# Designing an antibody Fv against a DUF4357 domain

A tryptophan set in a strand, among charged and polar neighbors, is the most distinctive residue at this site on a DUF4357 domain-containing protein from Lachnospiraceae. The binder is an antibody Fv. All structures and binding outcomes here are computed predictions, not laboratory measurements.

Target sequence: MRVRLKTRNSNVWAEGVYSKDKFIVKAGGKIRKDFSQHVRGGKAALSYRKNKEYVDGDGNIIKDCEFKSPSTAAQFVTGTSINGMLAWKTKDGKSLKASVAEE

Starting design: VH: QVQLQESGPGLVKPSETLSLTCTVSGYSIKYPYYWGWIRQPPGKGLEWIGSINQSGRTYYNPSLKTRVTISVDTSKNQFSLKLSSVTAADTAVYYCARSLFYKSLFSDRPRLRIDIWGQGTMVTVSS VL: QSALTQPPSASGSPGQSVTISCTGTSSNIGDSDSISWYQQHPGKAPKLMIYEVDHRASGVPDRFSGSKSGNTASLTVSGLQAEDEADYYCSSLTSSNVVVFGGGTKLTVL

Modelled complex:
Amino acid sequence: MRVRLKTRNSNVWAEGVYSKDKFIVKAGGKIRKDFSQHVRGGKAALSYRKNKEYVDGDGNIIKDCEFKSPSTAAQFVTGTSINGMLAWKTKDGKSLKASVAEE
Amino acid sequence: QVQLQESGPGLVKPSETLSLTCTVSGYSIKYPYYWGWIRQPPGKGLEWIGSINQSGRTYYNPSLKTRVTISVDTSKNQFSLKLSSVTAADTAVYYCARSLFYKSLFSDRPRLRIDIWGQGTMVTVSS
Amino acid sequence: QSALTQPPSASGSPGQSVTISCTGTSSNIGDSDSISWYQQHPGKAPKLMIYEVDHRASGVPDRFSGSKSGNTASLTVSGLQAEDEADYYCSSLTSSNVVVFGGGTKLTVL
């Protein structure tokens, strides 16, 4: 299932693929540089953010990143605690939560 | 902090080959970017020449394709331009640049942005 | 002739807004998401300002914005400042992965 996350100013955005057991954030997007210290369970998100093979110094995502959940993937992109099942949208603007419920 | 620096002869004779090197510092050229060349004749606009990725895949401007070779040397963290059979029309400032190039999940068209540019080097083609 | 058409010049007074157009075809503007804008001061390298129609590059003020309607992309500079005086180039990525540039617009701040 192909999805996108995009912030109000379009300065932070990514595309992704949601499947049963994983979420892949595709190369090409841009992360928010700041990362909230309040966020619990952000280890995978921080690890990718610190690795120059995956995220460059300007916040460009240059290699696909794999996560176990849409929420951790959304945290990787936005740098904040966020409900990934609501934040990631299909081409038609439906959330992952709405799209999965229809199946 | 990524920096790109062009180097090579500033004067080239007609019919010879223009040869430039771009040295990348602060970043490894092996990462999945496209590394390219753009030129600007004095007082005129920008013209894209072509680009190469870390695995050697190239794209060239069709108007120059028969005369252009772009290559990458990952061991030296460099990429290069060769433009053969030059004339006075090839006199320009030559820029090396870094591009992000990727396919969108929501479009049949790829996306590209040229996010880092070198300072440029003037190359004059003259007898 | 450039594949993308820009006005050769534009002008505005400090604090005003100016819009620079970039017109092409459906194949290089209308259907393209890879429309970028570059600022070039005299004697300097171009600098990426806007990419993918409306995304601002790092460090670019929010008074710079991009848009597209039909086969015309636009760069809008609001709250004009003296340092905005420069040449501005649009670009697009064609369906054959060739980068094309507009002819450039010289923006004068009056």
């Amino acid at each position: 299932m192909r999805v996108r996350l995009k912030t109000r100013n379009s300065n932070v955005w990514a595309e992704g693929v949601y499947s049963k057991d994983k979420f892949i954030v595709k190369a090409g997007g841009k992360i928010r540089k700041d990362f909230s210290q309040h966020v619990r369970g952000g280890k995978a998100a921080l690890s990718y953010r610190k690795n120059k093979e995956y995220v460059d110094g300007d916040g460009n995502i240059i290699k696909d990143c794999e996560f176990k959940s849409p929420s951790t993937a959304a945290q990787f992109v936005t740098g904040t605690s966020i409900n990934g099942m609501l934040a990631w949208k299909t081409k038609d603007g439906k959330s992952l939560k709405a799209s999965v419920a229809e199946e | 902090q990524v920096q790109l620096q062009e180097s090579g002869p500033g004067l080239v004779k007609p019919s010879e080959t223009l040869s430039l090197t771009c040295t990348v510092s602060g970043y490894s050229i092996k990462y999945p970017y496209y590394w390219g060349w753009i030129r600007q004749p004095p007082g005129k606009g920008l013209e894209w020449i072509g680009s190469i990725n870390q695995s050697g895949r190239t794209y060239y401007n069709p108007s120059l394709k028969t005369r252009v070779t772009i290559s990458v040397d990952t061991s030296k963290n460099q990429f290069s331009l060769k433009l053969s059979s030059v004339t006075a029309a090839d006199t320009a400032v030559y820029y090396c640049a870094r591009s992000l190039f990727y396919k969108s999940l929501f479009s049949d068209r790829p996306r590209l942005r040229i996010d880092i540019w070198g300072q440029g080097t003037m190359v004059t083609v003259s007898s | 002739q450039s594949a993308l058409t820009q006005p050769p010049s534009a002008s505005g007074s400090p604090g005003q807004s100016v819009t620079i157009s970039c017109t092409g075809t459906s194949s290089n503007i209308g259907d393209s998401d890879s429309i970028s804008w570059y600022q070039q001061h005299p004697g300097k390298a171009p600098k990426l300002m806007i990419y993918e129609v409306d995304h601002r590059a790092s460090g670019v003020p929010d008074r710079f914005s991009g848009s597209k309607s039909g086969n015309t992309a636009s760069l809008t500079v609001s709250g004009l400042q003296a340092e905005d005086e420069a040449d501005y180039y649009c670009s697009s990525l064609t369906s054959s992965n060739v980068v094309v540039f507009g002819g450039g617009t010289k923006l004068t701040v009056l």

Binder residues are marked VH or VL and numbered sequentially along each chain; unmarked residues belong to the target. Each variant is compared with the current lead, initially the starting design.

## VH Y102S, VH F106Y and VL S58K

What do VH Y102S and VH F106Y in CDR-H3 do alongside VL S58K in CDR-L2? The variant ranks lower and is dropped. VH Y102 packs against W13 and G28, whereas serine meets only A27. Tyrosine at VH 106 keeps R4 and K91 but loses R2, V3 and E15. VL K58 trades a hydrogen bond to K30 for a salt bridge with D58, near the like-charged K33. Lost aromatic packing may be the cost, though no change is isolated.

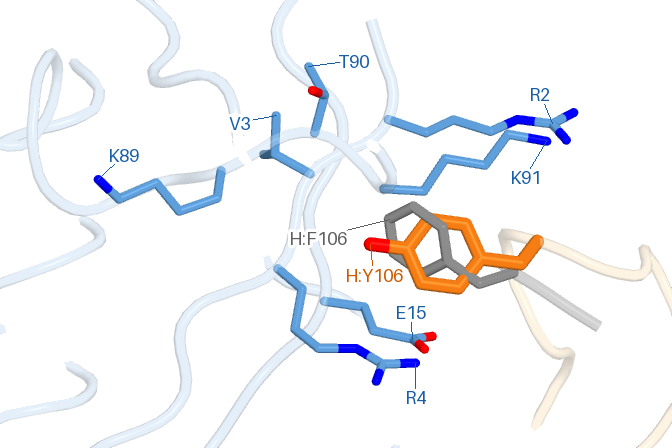
VH F106Y near target R2, R4, E15 and K91, with the old side chain gray, the new one orange and target residues blue. Only one of the repeated predictions is pictured each time, with dashes for its possible hydrogen bonds; the text follows the consensus of the predictions, so the two can differ.

## VH L100V

Does VH L100V in CDR-H3 matter? Predicted binding is about the same, and the current lead stays. Leucine rests against N60, which the shorter valine only grazes, so this contact probably contributes little.

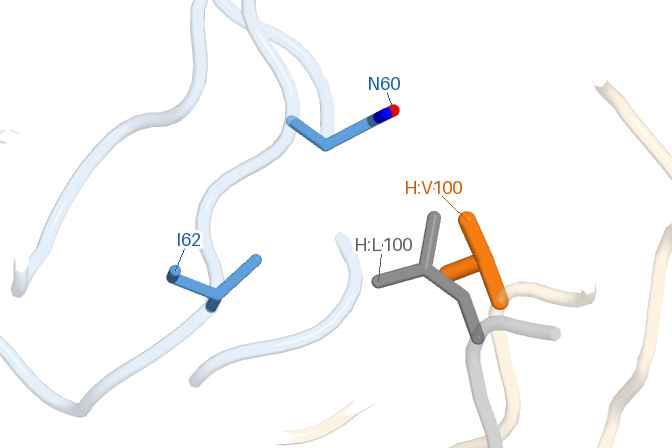
VH L100V with target N60 and I62.

## VL D54L

How does VL D54L in CDR-L2 fare? It ranks about level and is not kept. The aspartate has no steady target contact, and leucine merely brushes S10. New hydrogen bonds from VH Y102 and VL R56 to the backbones of G28 and N9 bring no evident advantage.

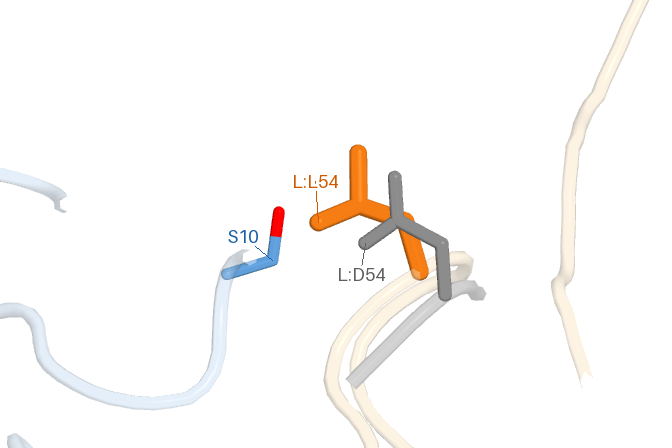
VL D54L with target S10.

## VH P32L, VL I35V and VL H55M

What follows from VH P32L, VL I35V and VL H55M? The calculation disfavors them, so the current lead stands. In CDR-H1, leucine loses most of proline's packing on I62. VL 35 makes no steady contact either way. In CDR-L2, methionine lies against K6, S10 and W13 but cannot replace histidine's hydrogen bond to the S10 backbone. Either loss could matter.

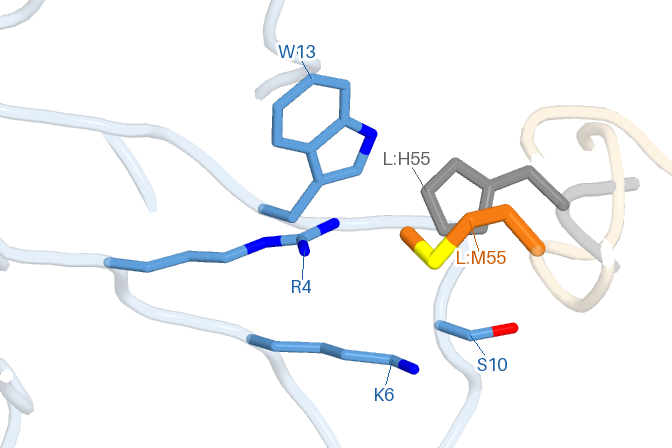
VL H55M with target R4, K6, S10 and W13.

## VL H55R and VL A57M

How do VL H55R and VL A57M affect CDR-L2? Together they outperform the starting design in silico and enter the current lead. Arginine retains the hydrogen bond to the S10 backbone and the W13 contact, and adds packing on S10. Methionine lightly touches N11 and K30, where alanine had no steady contact, while VL S58 loses its bond to K30. A long hydrogen-bond donor plausibly suits this loop, but the credit belongs to the pair.

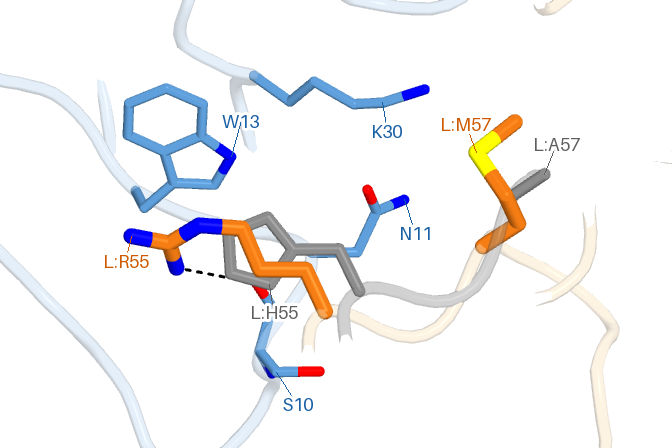
VL H55R and VL A57M with target S10, N11, W13 and K30.

## VH Y31I, VL R55F and VL M57V

What happens with VH Y31I, VL R55F and VL M57V? Predicted binding is weaker, and none is kept. In CDR-H1, isoleucine holds I62 but gives up tyrosine's reach to K52 and E53, and VH P32 loses I62. Phenylalanine packs against K6, V12 and W13 without bonding to S10, while valine just skims N11. A new salt bridge from VL D54 to K6 apparently cannot offset these losses.

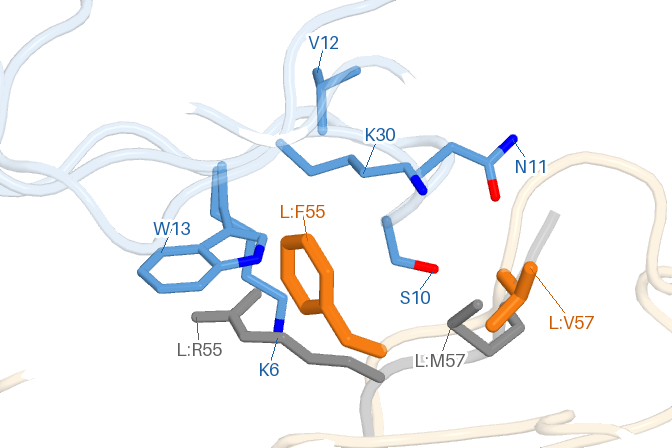
VL R55F and VL M57V with target K6, S10, N11, V12, W13 and K30.

## VH F106L and VL R55K

What is the effect of VH F106L with VL R55K? The variant ranks far lower and is discarded. The model cannot place it reliably on the target, so its contacts are unknown. Leucine lacks the flat ring that spans R2, V3, R4, E15 and K91, and lysine lacks the guanidinium group of the arginine bonded to S10. Preserving hydrophobicity and charge is not enough here, though either change could be responsible.

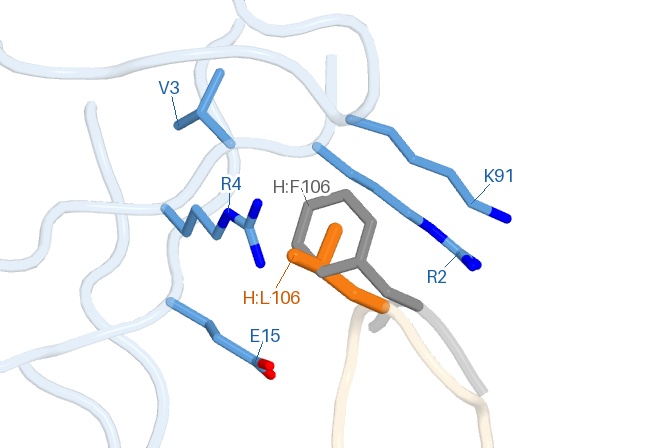
VH F106L with target R2, V3, R4, E15 and K91.

## VH K103E

How does the charge reversal VH K103E in CDR-H3 fare? It is superior by the score and joins the current lead. Lysine hardly reaches E15, and glutamate only brushes E15 and A27. Nearby, VH Y102 shifts from W13 toward A27 and I62, while VH R111 settles against W13. Direct contacts explain little; a negative charge may suit the surrounding basic residues, such as K26.

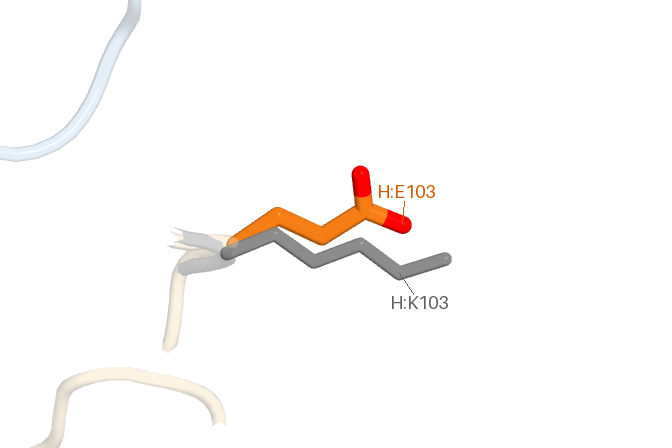
VH K103E, with no target residue close enough to be drawn.

## VH F106V, VH R113N and VL R56S

What comes of VH F106V, VH R113N and VL R56S? They underperform badly in silico, and the current lead is retained. No dependable binding position emerges. The changes remove the ring at VH 106 and the CDR-H3 arginine that bonds to N60 and the G28 backbone and packs on K30. VL R56 bonds to S10 through its backbone, which serine could in principle also do. Suspicion therefore leans toward the VH changes, without separating them.

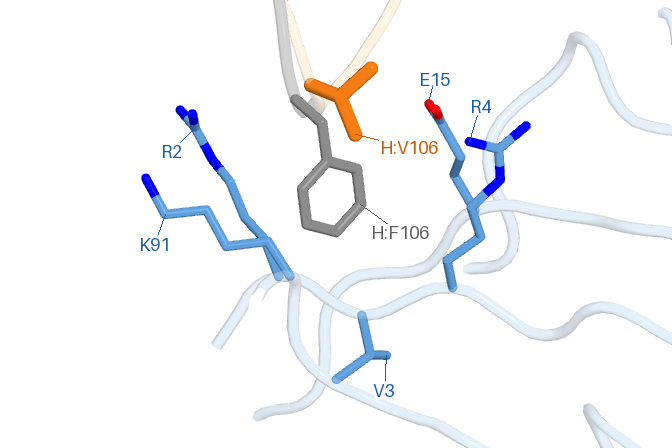
VH F106V with target R2, V3, R4, E15 and K91.

## VH Y27D

What does VH Y27D do in CDR-H1? The ranking is essentially unchanged, and tyrosine stays. It bonds to the K52 backbone and leans on D56, whereas aspartate makes no steady contact. These interactions appear dispensable.

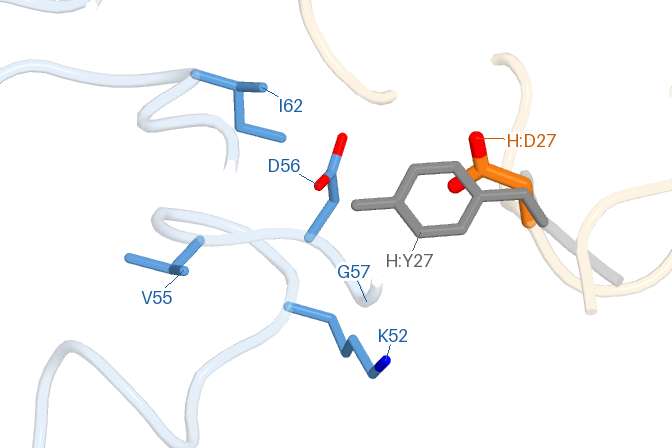
VH Y27D with target K52, D56 and I62.

## VH L105W

How does the target receive VH L105W in CDR-H3? Predicted binding is much weaker, so leucine remains. Leucine packs against R2, E15, G16, V17 and K26, with its backbone hydrogen-bonded to R2 and E15. Tryptophan keeps only the R2 packing and the E15 bond. Its bulk probably prevents the loop from seating closely against these strands.

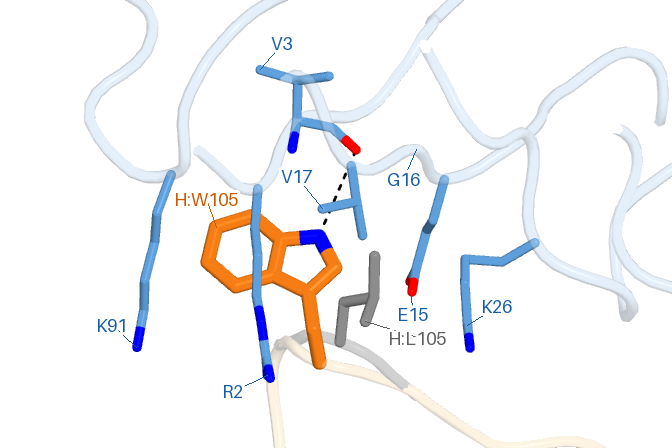
VH L105W with target R2, E15, G16, V17 and K26.

## VH R98Y

What about VH R98Y at the base of CDR-H3? It is inferior by the score and is set aside. Arginine forms salt bridges with D56 and D58, while tyrosine offers only a hydrogen bond to D56. This acidic loop seems to want a positive partner.

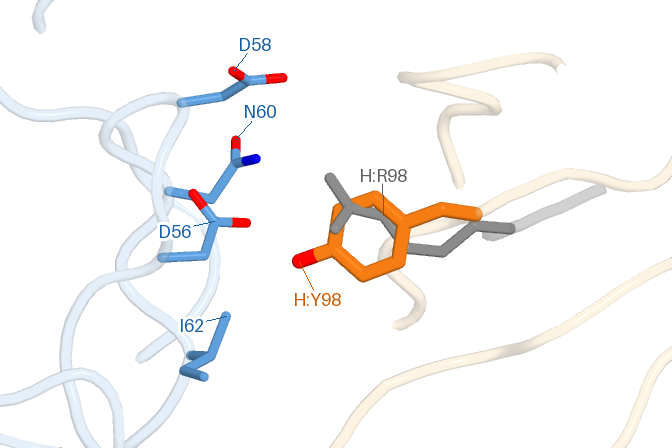
VH R98Y with target D56, D58, N60 and I62.

## VH L100Y

Where does VH L100Y rank? It falls below the current lead and is not adopted. Leucine packs only on N60; tyrosine adds G28 and I62 and bonds to the backbones of G28 and I61. However, VH Y31 and VH Y102 lose I62, and VH R98 loses its salt bridge with D58. The ring may gain its contacts by displacing more useful ones.

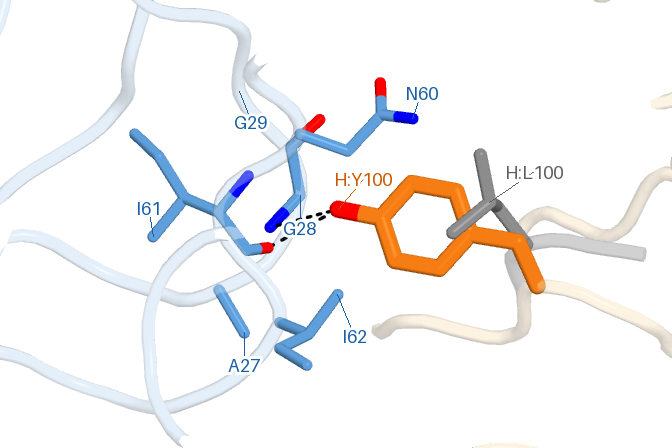
VH L100Y with target G28, N60, I61 and I62.

## VH Y33R, VH E103R and VL R55T

How do VH Y33R, VH E103R and VL R55T combine? The calculation strongly disfavors them, leaving the current lead in place. In CDR-H1, arginine replaces tyrosine's hydrogen bond and packing at D56 with a salt bridge, and keeps I62. VH R103 scarcely touches E15 and restores a positive charge whose earlier reversal was favored. Threonine bonds to K6 but abandons S10 and W13. Any of these could contribute.

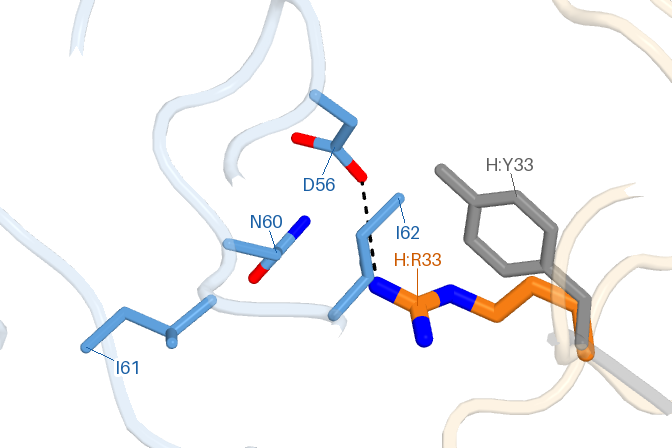
VH Y33R with target D56, N60, I61 and I62.

## VH K30L, VH W35S and VH L105Q

What results from VH K30L, VH W35S and VH L105Q? The variant ranks higher and becomes the current lead. Neither CDR-H1 position touches the target steadily, before or after. Glutamine preserves the backbone bonds to R2 and E15 and packs on R2, E15 and K26, while releasing G16 and V17. VH E103 now forms a salt bridge with K26. A slender polar side chain may suit these charged neighbors, but indirect effects from CDR-H1 could also account for the gain.

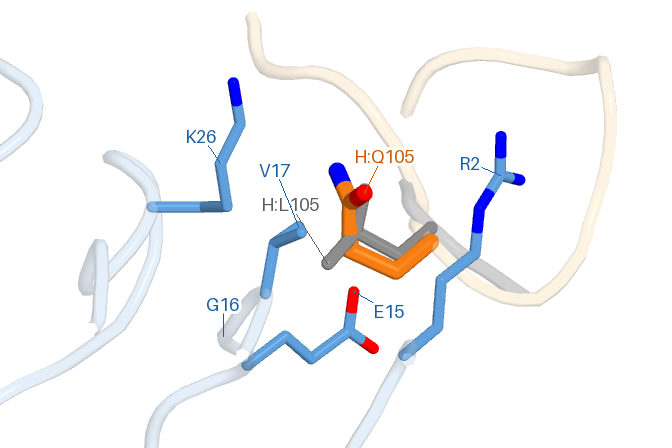
VH L105Q with target R2, E15, G16, V17 and K26.

## The overall best design

The best design carries VH K30L, VH W35S, VH K103E, VH L105Q, VL H55R and VL A57M. It ranks far above the start, and its predicted interface is confident.

Final design: VH: QVQLQESGPGLVKPSETLSLTCTVSGYSILYPYYSGWIRQPPGKGLEWIGSINQSGRTYYNPSLKTRVTISVDTSKNQFSLKLSSVTAADTAVYYCARSLFYESQFSDRPRLRIDIWGQGTMVTVSS VL: QSALTQPPSASGSPGQSVTISCTGTSSNIGDSDSISWYQQHPGKAPKLMIYEVDRRMSGVPDRFSGSKSGNTASLTVSGLQAEDEADYYCSSLTSSNVVVFGGGTKLTVL

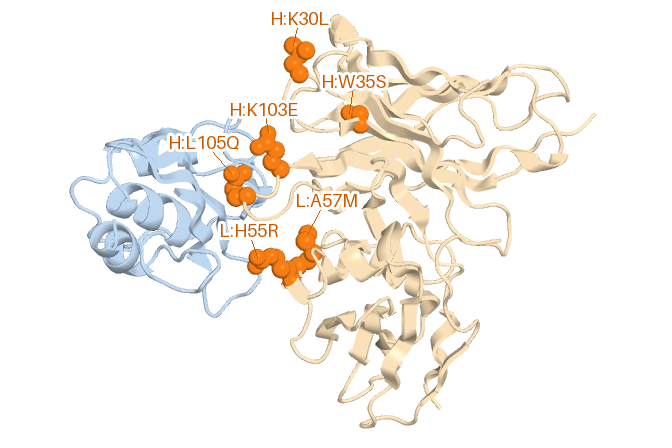
The whole final complex, with the target pale blue, the binder pale orange and side chains that differ from the start as orange spheres.

## What this target wants

Along the strands bearing R2 and E15, the predictions favor a moderately sized residue at VH 105 that preserves its backbone bonds, with glutamate at VH 103 facing K26. They also favor keeping phenylalanine at VH 106, although every replacement came with other changes. VH R111 pairs with E15, and VH R113 bonds to G28 and N60.

Around W13, the favored arrangement has VH Y102, VL E52 and framework residue VL Y51 packing on the ring, with arginine at VL 55 also bonding to the S10 backbone. At D56 and D58, the predictions favor arginine at VH 98, while VH Y31, VH P32 and VH Y33 cover nearby I62. VH 27 and VL 54 appear tolerant, and VH 100 accepts leucine or valine.

The calculations argue against bulky rings at VH 100 and VH 105, a return to positive charge at VH 103, and new contacts gained at the expense of established salt bridges or backbone hydrogen bonds.